The binder covers an exposed β-strand of the target, an HTH asnC-type domain-containing protein, along with the adjoining loops and nearby helical surface. A strand edge like this offers backbone hydrogen bonds to a partner strand, with side chains projecting to either side.

Target sequence: MASQKSLELDAFDIAILNAVQRCYTTPLRVIGEEVNLSTAAVQRRIKRMEEAGVIVGNVAVVDPERVGKPITVIVEVHAERTNTAAVAALKKALSGPEVQQCYYVTGEADFVLILNVATMTEYEALARRLFDDNDNIKWYHTAVVLNRVKVGLEVPLG

The starting design, a 94-residue minibinder: SLDRVVIRLSDDVLVVVKKRDPDTVVIMLYADLDGNGDDNFTFLSQRVVRLRPEDLGKPLKLSFNPDLKATLELIGDKITVTIDYKGKKFTVSD

Co-folded model of the target and the binder:
Amino acid sequence: MASQKSLELDAFDIAILNAVQRCYTTPLRVIGEEVNLSTAAVQRRIKRMEEAGVIVGNVAVVDPERVGKPITVIVEVHAERTNTAAVAALKKALSGPEVQQCYYVTGEADFVLILNVATMTEYEALARRLFDDNDNIKWYHTAVVLNRVKVGLEVPLG
Amino acid sequence: SLDRVVIRLSDDVLVVVKKRDPDTVVIMLYADLDGNGDDNFTFLSQRVVRLRPEDLGKPLKLSFNPDLKATLELIGDKITVTIDYKGKKFTVSD
């Protein structure tokens, strides 16, 4: 990750990462049996990867539909001003708690956001506050997700 | 006038163009996804675009998908929106 010092990962680290990405609560002994390491060695490697920022978190993954937010939208945002200070302000403005994911991207859009809302009325209110009220936003494009075909954070490791 | 213009692009696709604020144009895309001809249109996407005096004479080109594109232009104080659907053009203006 460009924002943190890179830790050199060996084959055991990769195997551990694959196991924990599938299920973070897998007992360390079970992971050790899978990758041919002692429980203590697995624990040390996980801790090292957490401290180095290779593992950045462990959280529950929630189905938005089952918690009353069945509408997912993907929003592309294009800025008027793209100097360093303006972009920093947009990154802050577009990374609040209502935004599930926000990416600063190449191409015609500058940012891509993922939002989950209960209704389109709720989305319209959120869009006014996040986008319409921000005078540095030239345009934004809302795409309604028809089906969440595959949603996850797993990074394929070779 | 761009108060609210509905453009039926096909049996299954329509676009609504409107001016939401003096400087803001909204283009909304709807489609009949089941294709049974019951005119039950689903909102799929939108573009919200802010046009300012510095945009005078500078066409802004936007794409919704490979088949549907829009060009917005401010000429004087008049906003013109051209919708291009599969090569067919539809123009609306203030």

Structures and mutation effects alike come from computational prediction, and none is measured.

At the start, the binder's fourth strand runs antiparallel to the target's, with binder Leu44, Gln46, Val48 and Arg50 pairing through their backbones with target Val144, Thr142, Tyr140 and Lys138, respectively. One end of the pairing is hydrophobic and the other rich in charge. Each step mutates the working design, meaning the best so far, and is compared with it.

Step 1 is R20L/L33F/F43Y. Binder Arg20 forms a salt bridge with target Asp132, close to target Arg128. At the hydrophobic end, binder Leu33 rests on target Leu146, and binder Phe43 on target Met120 and Val144. The variant is predicted to bind far more weakly and is dropped. No reliable bound arrangement emerges, so the lost polar contact cannot be weighed against the added bulk.

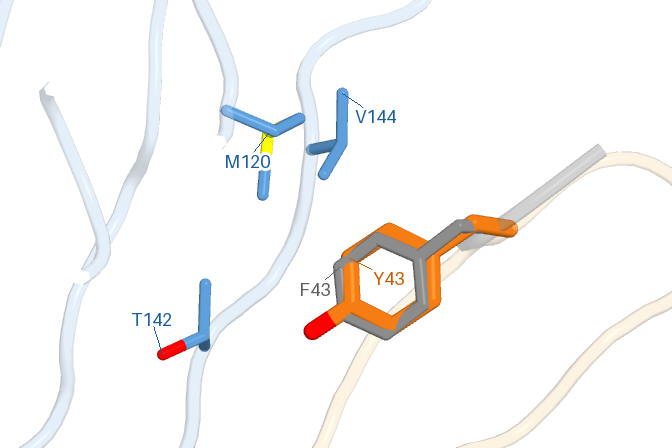
F43Y near target Met120, Thr142 and Val144, with the old side chain gray, the new one orange and target residues blue. Each close-up shows one of several predicted models, with close polar atoms joined by dashes; only those that persist from model to model count as bonds in the text.

Step 2 combines L33I/R50S/R52K. Binder Leu33 touches target Leu146, while the binder's arginines hydrogen-bond to target backbone: Arg50 to Asp132, Asn134 and Ile137, and Arg52 to Asp135. The result is a predicted loss, and the starting design stays. Lys52 preserves its bond and Ser50 the strand pairing, but the serine lacks arginine's side-chain bonds and Ile33 has no lasting contact. Either loss may contribute.

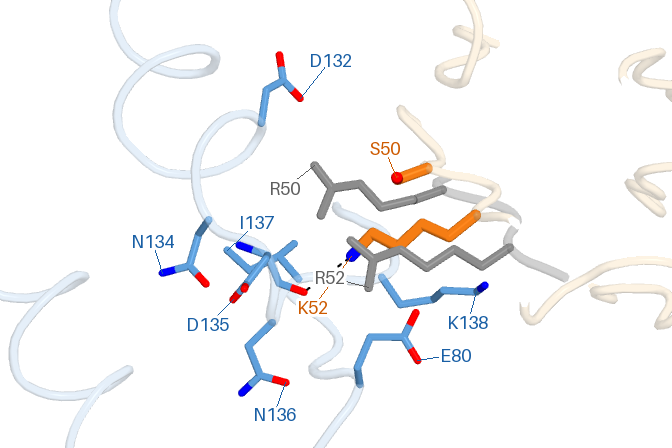
R50S and R52K beside target Glu80, Asp132 and Asn134 through Lys138.

Step 3 makes R20D/L44F/R50S. Binder Arg20 pairs with target Asp132, binder Leu44 bonds to the backbone of target Val144, and binder Arg50 reaches the target's loop. This combination underperforms badly in silico and is discarded. The complex is too uncertain to read, although an aspartate facing target Asp132 could plausibly turn attraction into repulsion.

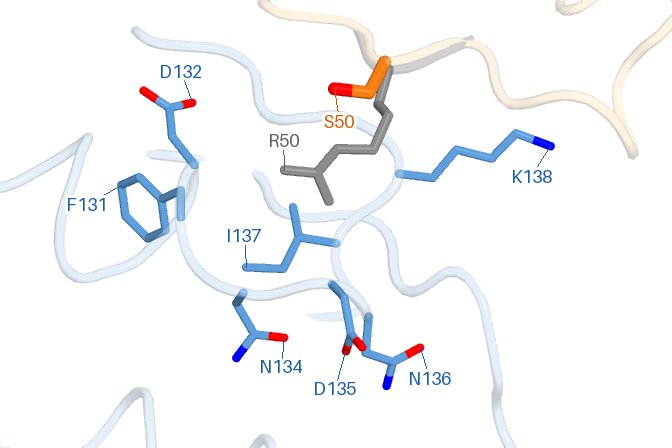
R50S with target Phe131, Asp132 and Asn134 through Lys138.

Step 4, R52Y, replaces a binder loop arginine that bonds to the backbone of target Asp135 and lies near the like-charged target Arg81. The mutation is predicted to be neutral and is not kept. Tyr52 retains the bond and leans against target Glu80 and Lys138, which suggests that positive charge is dispensable here.

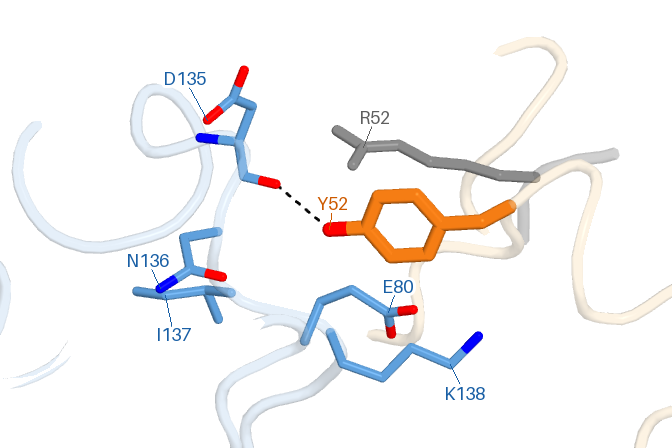
R52Y near target Glu80, Asp135 and Lys138.

Step 5 is V48L, in the paired strand, where binder Val48 both bonds to the backbone of target Tyr140 and sits against that residue. A large predicted loss follows, so valine stays. The binder cannot be placed with confidence. Leucine may be too long for the space beside Tyr140, an inference consistent with how closely paired strands hold their side chains.

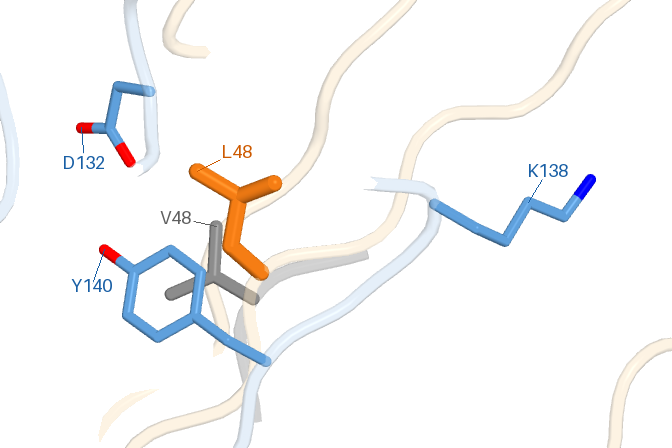
V48L among target Asp132, Lys138 and Tyr140.

Step 6, D55E, lengthens a binder loop aspartate that forms a salt bridge with target Lys138 near target Glu80. Predicted binding is essentially unchanged, and the working design stands. Glu55 has the same partner and the same acidic neighbor, so the loop seems to absorb the extra methylene.

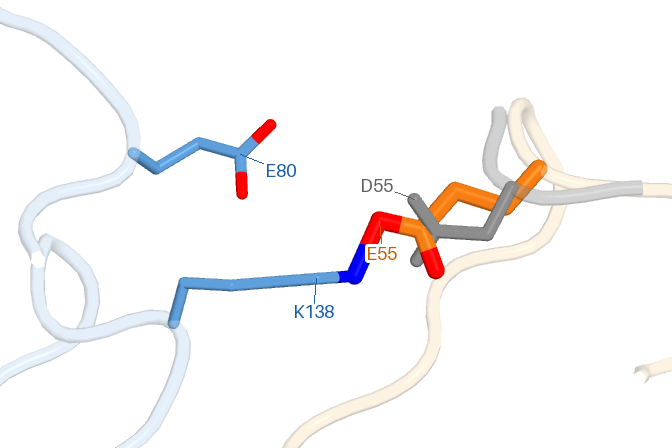
D55E beside target Glu80 and Lys138.

Step 7, D55W, exchanges that same salt-bridging aspartate for a large aromatic residue. The variant is expected to be a weaker binder and is set aside. Trp55 lies against target Lys138, but this contact apparently does not compensate for the missing charge pair.

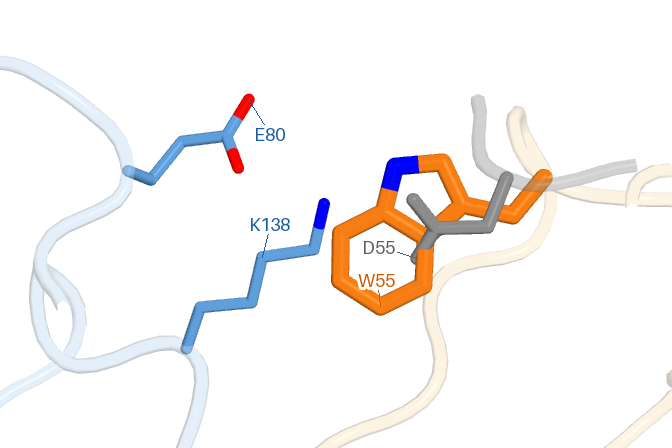
D55W beside target Glu80 and Lys138.

Step 8 introduces R50Y/L51K/L60R. Binder Arg50 bonds to the target's loop and Lys138. Binder Leu51 and Leu60 only graze that lysine, and Leu60 also brushes target Trp139. Binding is predicted to be much weaker, and none of the mutations is retained. There is no trustworthy complex to inspect, but new positive charges near target Lys138 might repel it, and replacing the leucines might unsettle the binder's fold.

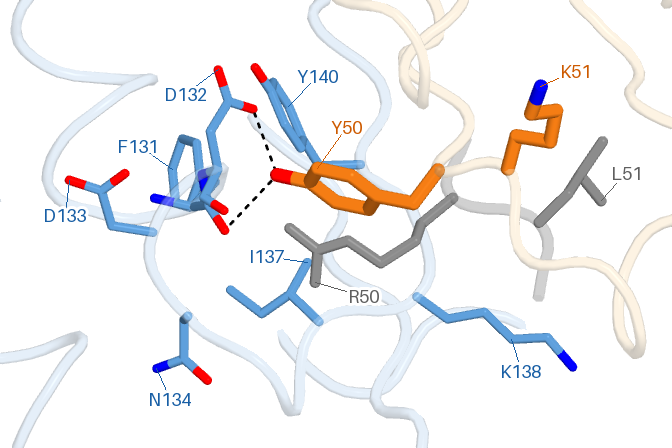
R50Y and L51K near target Asp132, Asn134, Ile137, Lys138 and Tyr140.

Step 9 is F64W, on the binder's fifth strand, where Phe64 makes only glancing contact with target His141. The variant outperforms the starting sequence in silico and becomes the working design. Trp64 touches His141 just as lightly, so the contacts do not explain the gain.

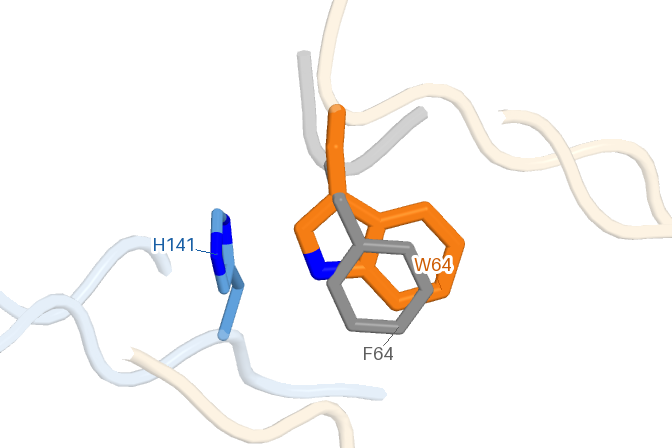
F64W near target His141.

Step 10 applies T24R/Q46S/L62F. Binder Thr24, on the third strand, has no persistent target contact; binder Gln46 pairs with target Thr142; and binder Leu62 now only skims target Trp139. The variant is predicted to bind more tightly, and all three mutations carry forward. Arg24 lies against target Asp132, forming a salt bridge and a hydrogen bond to its backbone. Ser46 maintains the pairing, and Phe62 shows no consistent contact in this comparison. Nearby, binder Ser45 gains hydrogen bonds to target His141 and the Thr142 backbone, while binder Arg50 loses its bond to target Ile137. The new polar contacts are a plausible cause, though no single mutation can be credited.

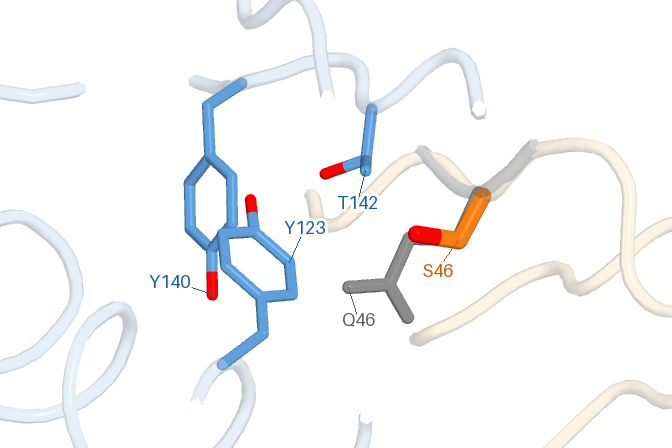
Q46S with target Tyr123, Tyr140 and Thr142.

Step 11, D77N, removes a charge from a binder loop position that has no regular contact with the target. It makes no appreciable difference in silico and is left out. Asn77 likewise finds no partner, and a new hydrogen bond from the backbone of binder Ser46 to target His141 brings no evident benefit.

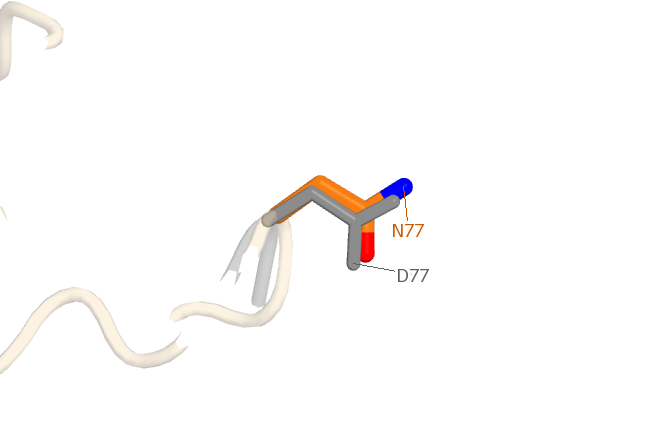
D77N, with no target residue close enough to be drawn.

Step 12 is R47Y. In the paired strand, binder Arg47 lies across target Trp139 and His141 and hydrogen-bonds to the histidine. The mutation is predicted to be beneficial and joins the working design. Tyr47 gives up the hydrogen bond but still rests against both residues, suggesting that a rigid ring suits this aromatic patch better than a flexible, charged chain.

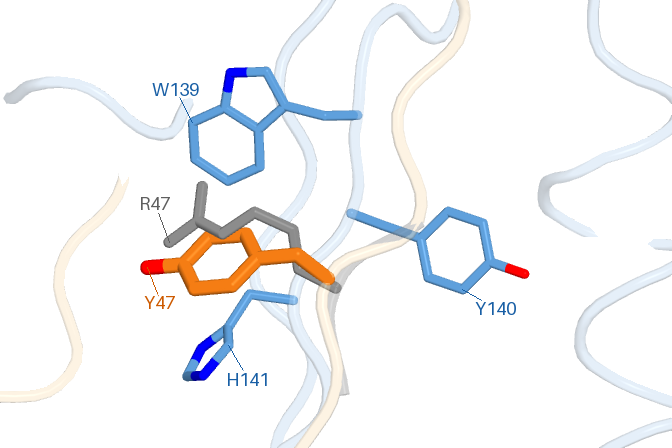
R47Y alongside target Trp139, Tyr140 and His141.

Step 13 brings together L33F/S46D/R50Y. Binder Leu33 contacts target Leu146, binder Ser46 pairs with target Thr142, and binder Arg50 bonds to target Lys138 and the Asp132 backbone. The set is predicted to be deleterious and is dropped. Phe33 still meets Leu146, Asp46 adds hydrogen bonds to Thr142, and Tyr50 holds Lys138 but loses Asp132. Added bulk or the cost of partly burying a carboxylate could be responsible, but the contacts do not settle it.

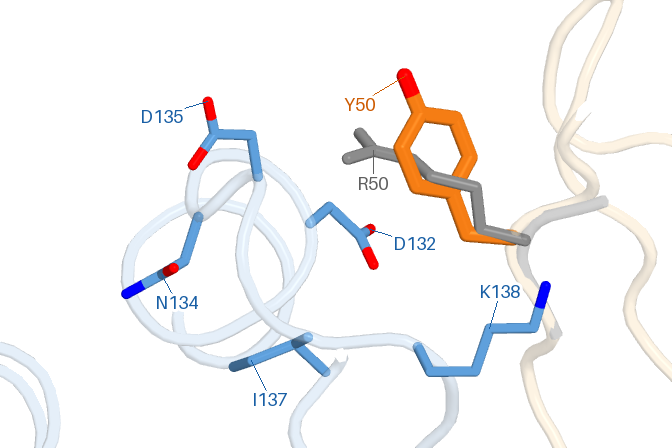
R50Y near target Asp132, Asn134, Asp135, Ile137 and Lys138.

Step 14, R20Q, alters a binder arginine that now hydrogen-bonds to target Tyr140 as well as forming its salt bridge with target Asp132. The predicted effect is neutral, and arginine remains. Gln20 hydrogen-bonds to Asp132 and no longer places a positive charge beside target Arg128, so relief from repulsion may offset the lost interactions.

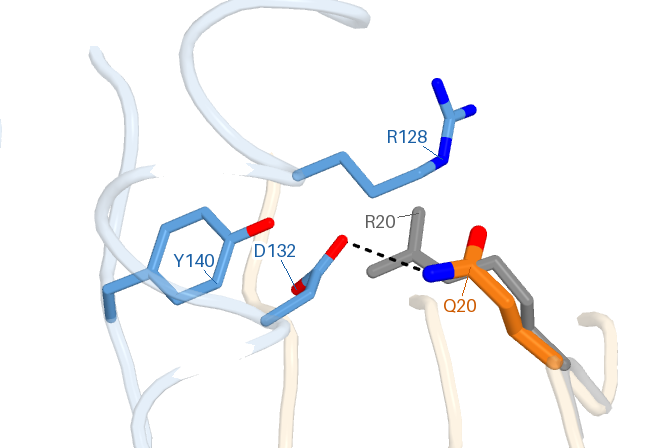
R20Q among target Arg128, Asp132 and Tyr140.

Step 15 makes R50H alone, at the binder residue whose side chain reaches the backbone of target Asp132 and whose main chain bonds to target Lys138. The variant performs on a par with the working design in silico and is not adopted. His50 keeps only the Lys138 bonds, and binder Arg52 comes near target Arg81. The bond to Asp132 thus looks dispensable in this background, perhaps because binder Arg24 also holds that residue.

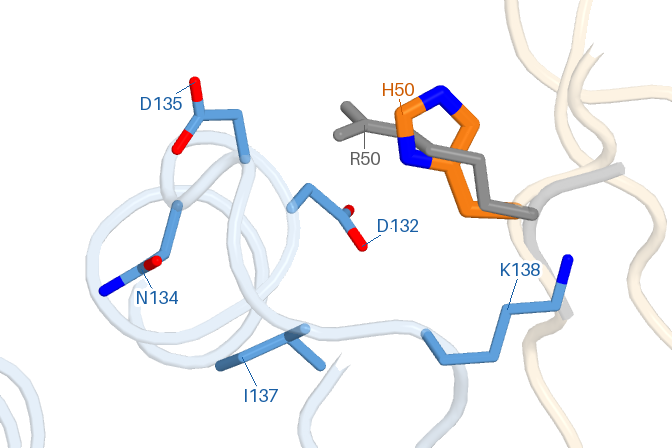
R50H near target Asp132, Asn134, Asp135, Ile137 and Lys138.

Step 16, V48A, shortens the binder valine that sits against target Tyr140. Neither a gain nor a loss is predicted, and valine is retained. Ala48 preserves both the backbone pairing and the packing. Together with the leucine result, this points to an upper limit on size at this position.

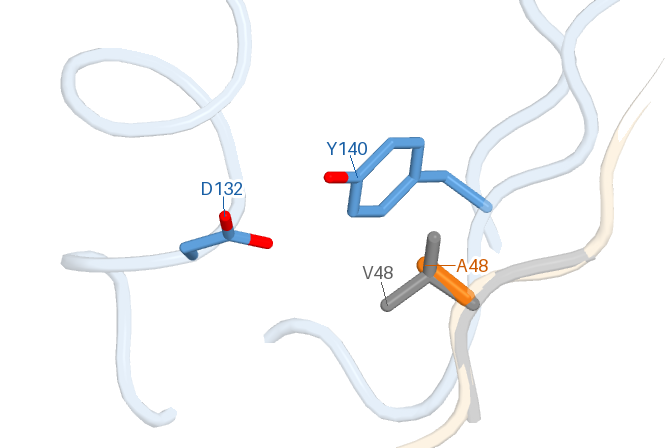
V48A beside target Asp132 and Tyr140.

Step 17 is F43Y/L51F/D55N. Binder Phe43 covers target Met120 and Val144, while target Lys138 is grazed by binder Leu51 and salt-bridged by binder Asp55. The variant is expected to be a weaker binder and is not carried forward. Tyr43 keeps the same partners, but Phe51 makes no stable contact and Asn55 hardly reaches Lys138, against which binder Leu60 now settles. Loss of the salt bridge would agree with D55W, although a hydroxyl on the hydrophobic patch or the larger loop residue may also matter.

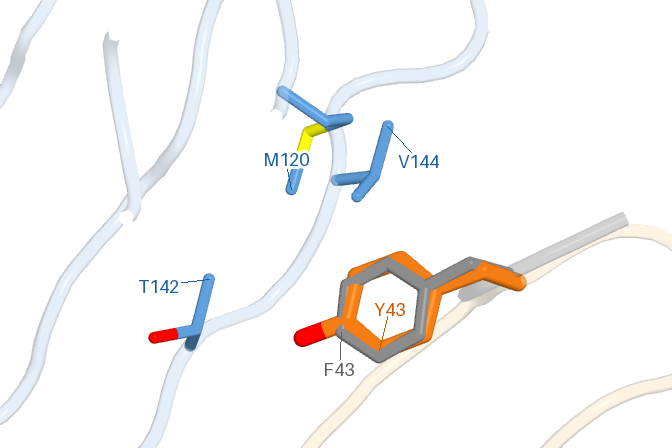
F43Y with target Met120, Thr142 and Val144.

The best design overall is the one reached in step 12. It carries T24R/Q46S/R47Y/L62F/F64W and is predicted to bind far more tightly than the start, with a confidently modelled interface.

Final sequence: SLDRVVIRLSDDVLVVVKKRDPDRVVIMLYADLDGNGDDNFTFLSSYVVRLRPEDLGKPLKFSWNPDLKATLELIGDKITVTIDYKGKKFTVSD

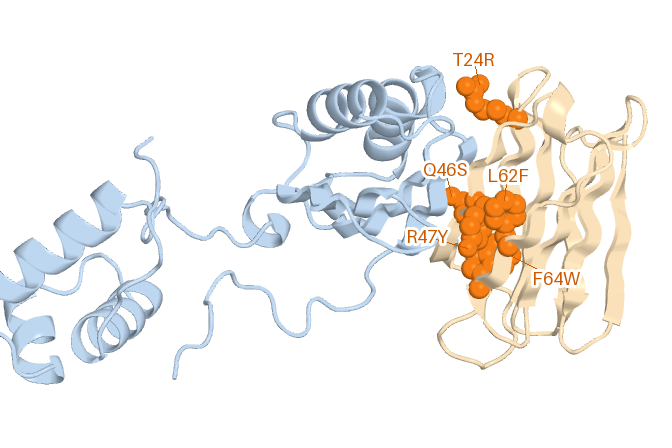
The whole final complex, with the target pale blue, the binder pale orange and side chains that differ from the start as orange spheres.

The predictions favor a binder strand whose positions 44, 46, 48 and 50 pair with the target's edge from Val144 to Lys138. Binder position 48 should be small, valine or alanine, against target Tyr140, and position 47 does better with tyrosine than arginine over target Trp139 and His141. In the final model, binder Val49 and Phe62 also rest on Trp139, and binder Ser45 hydrogen-bonds to His141. Tryptophan is favored at binder position 64 for reasons that remain unclear.

On the flanks, the favored design meets target Asp132 with binder Arg20 and Arg24, the latter tested only in combination, and meets target Lys138 with an acid at binder position 55. Binder Leu33 and Phe43 cover the target's hydrophobic Met120, Val144 and Leu146. The binder tolerates glutamine at 20, histidine at 50 and tyrosine at 52, each of which preserves some hydrogen bonding.

The clearest changes to avoid in the binder are leucine at 48 and trading the acid at 55 for tryptophan. Every variant altering binder position 33 or 43, placing serine or tyrosine at 50, or adding positive charge at 51 and 60 also shows a predicted loss, but those mutations always come with others, so their individual costs remain uncertain.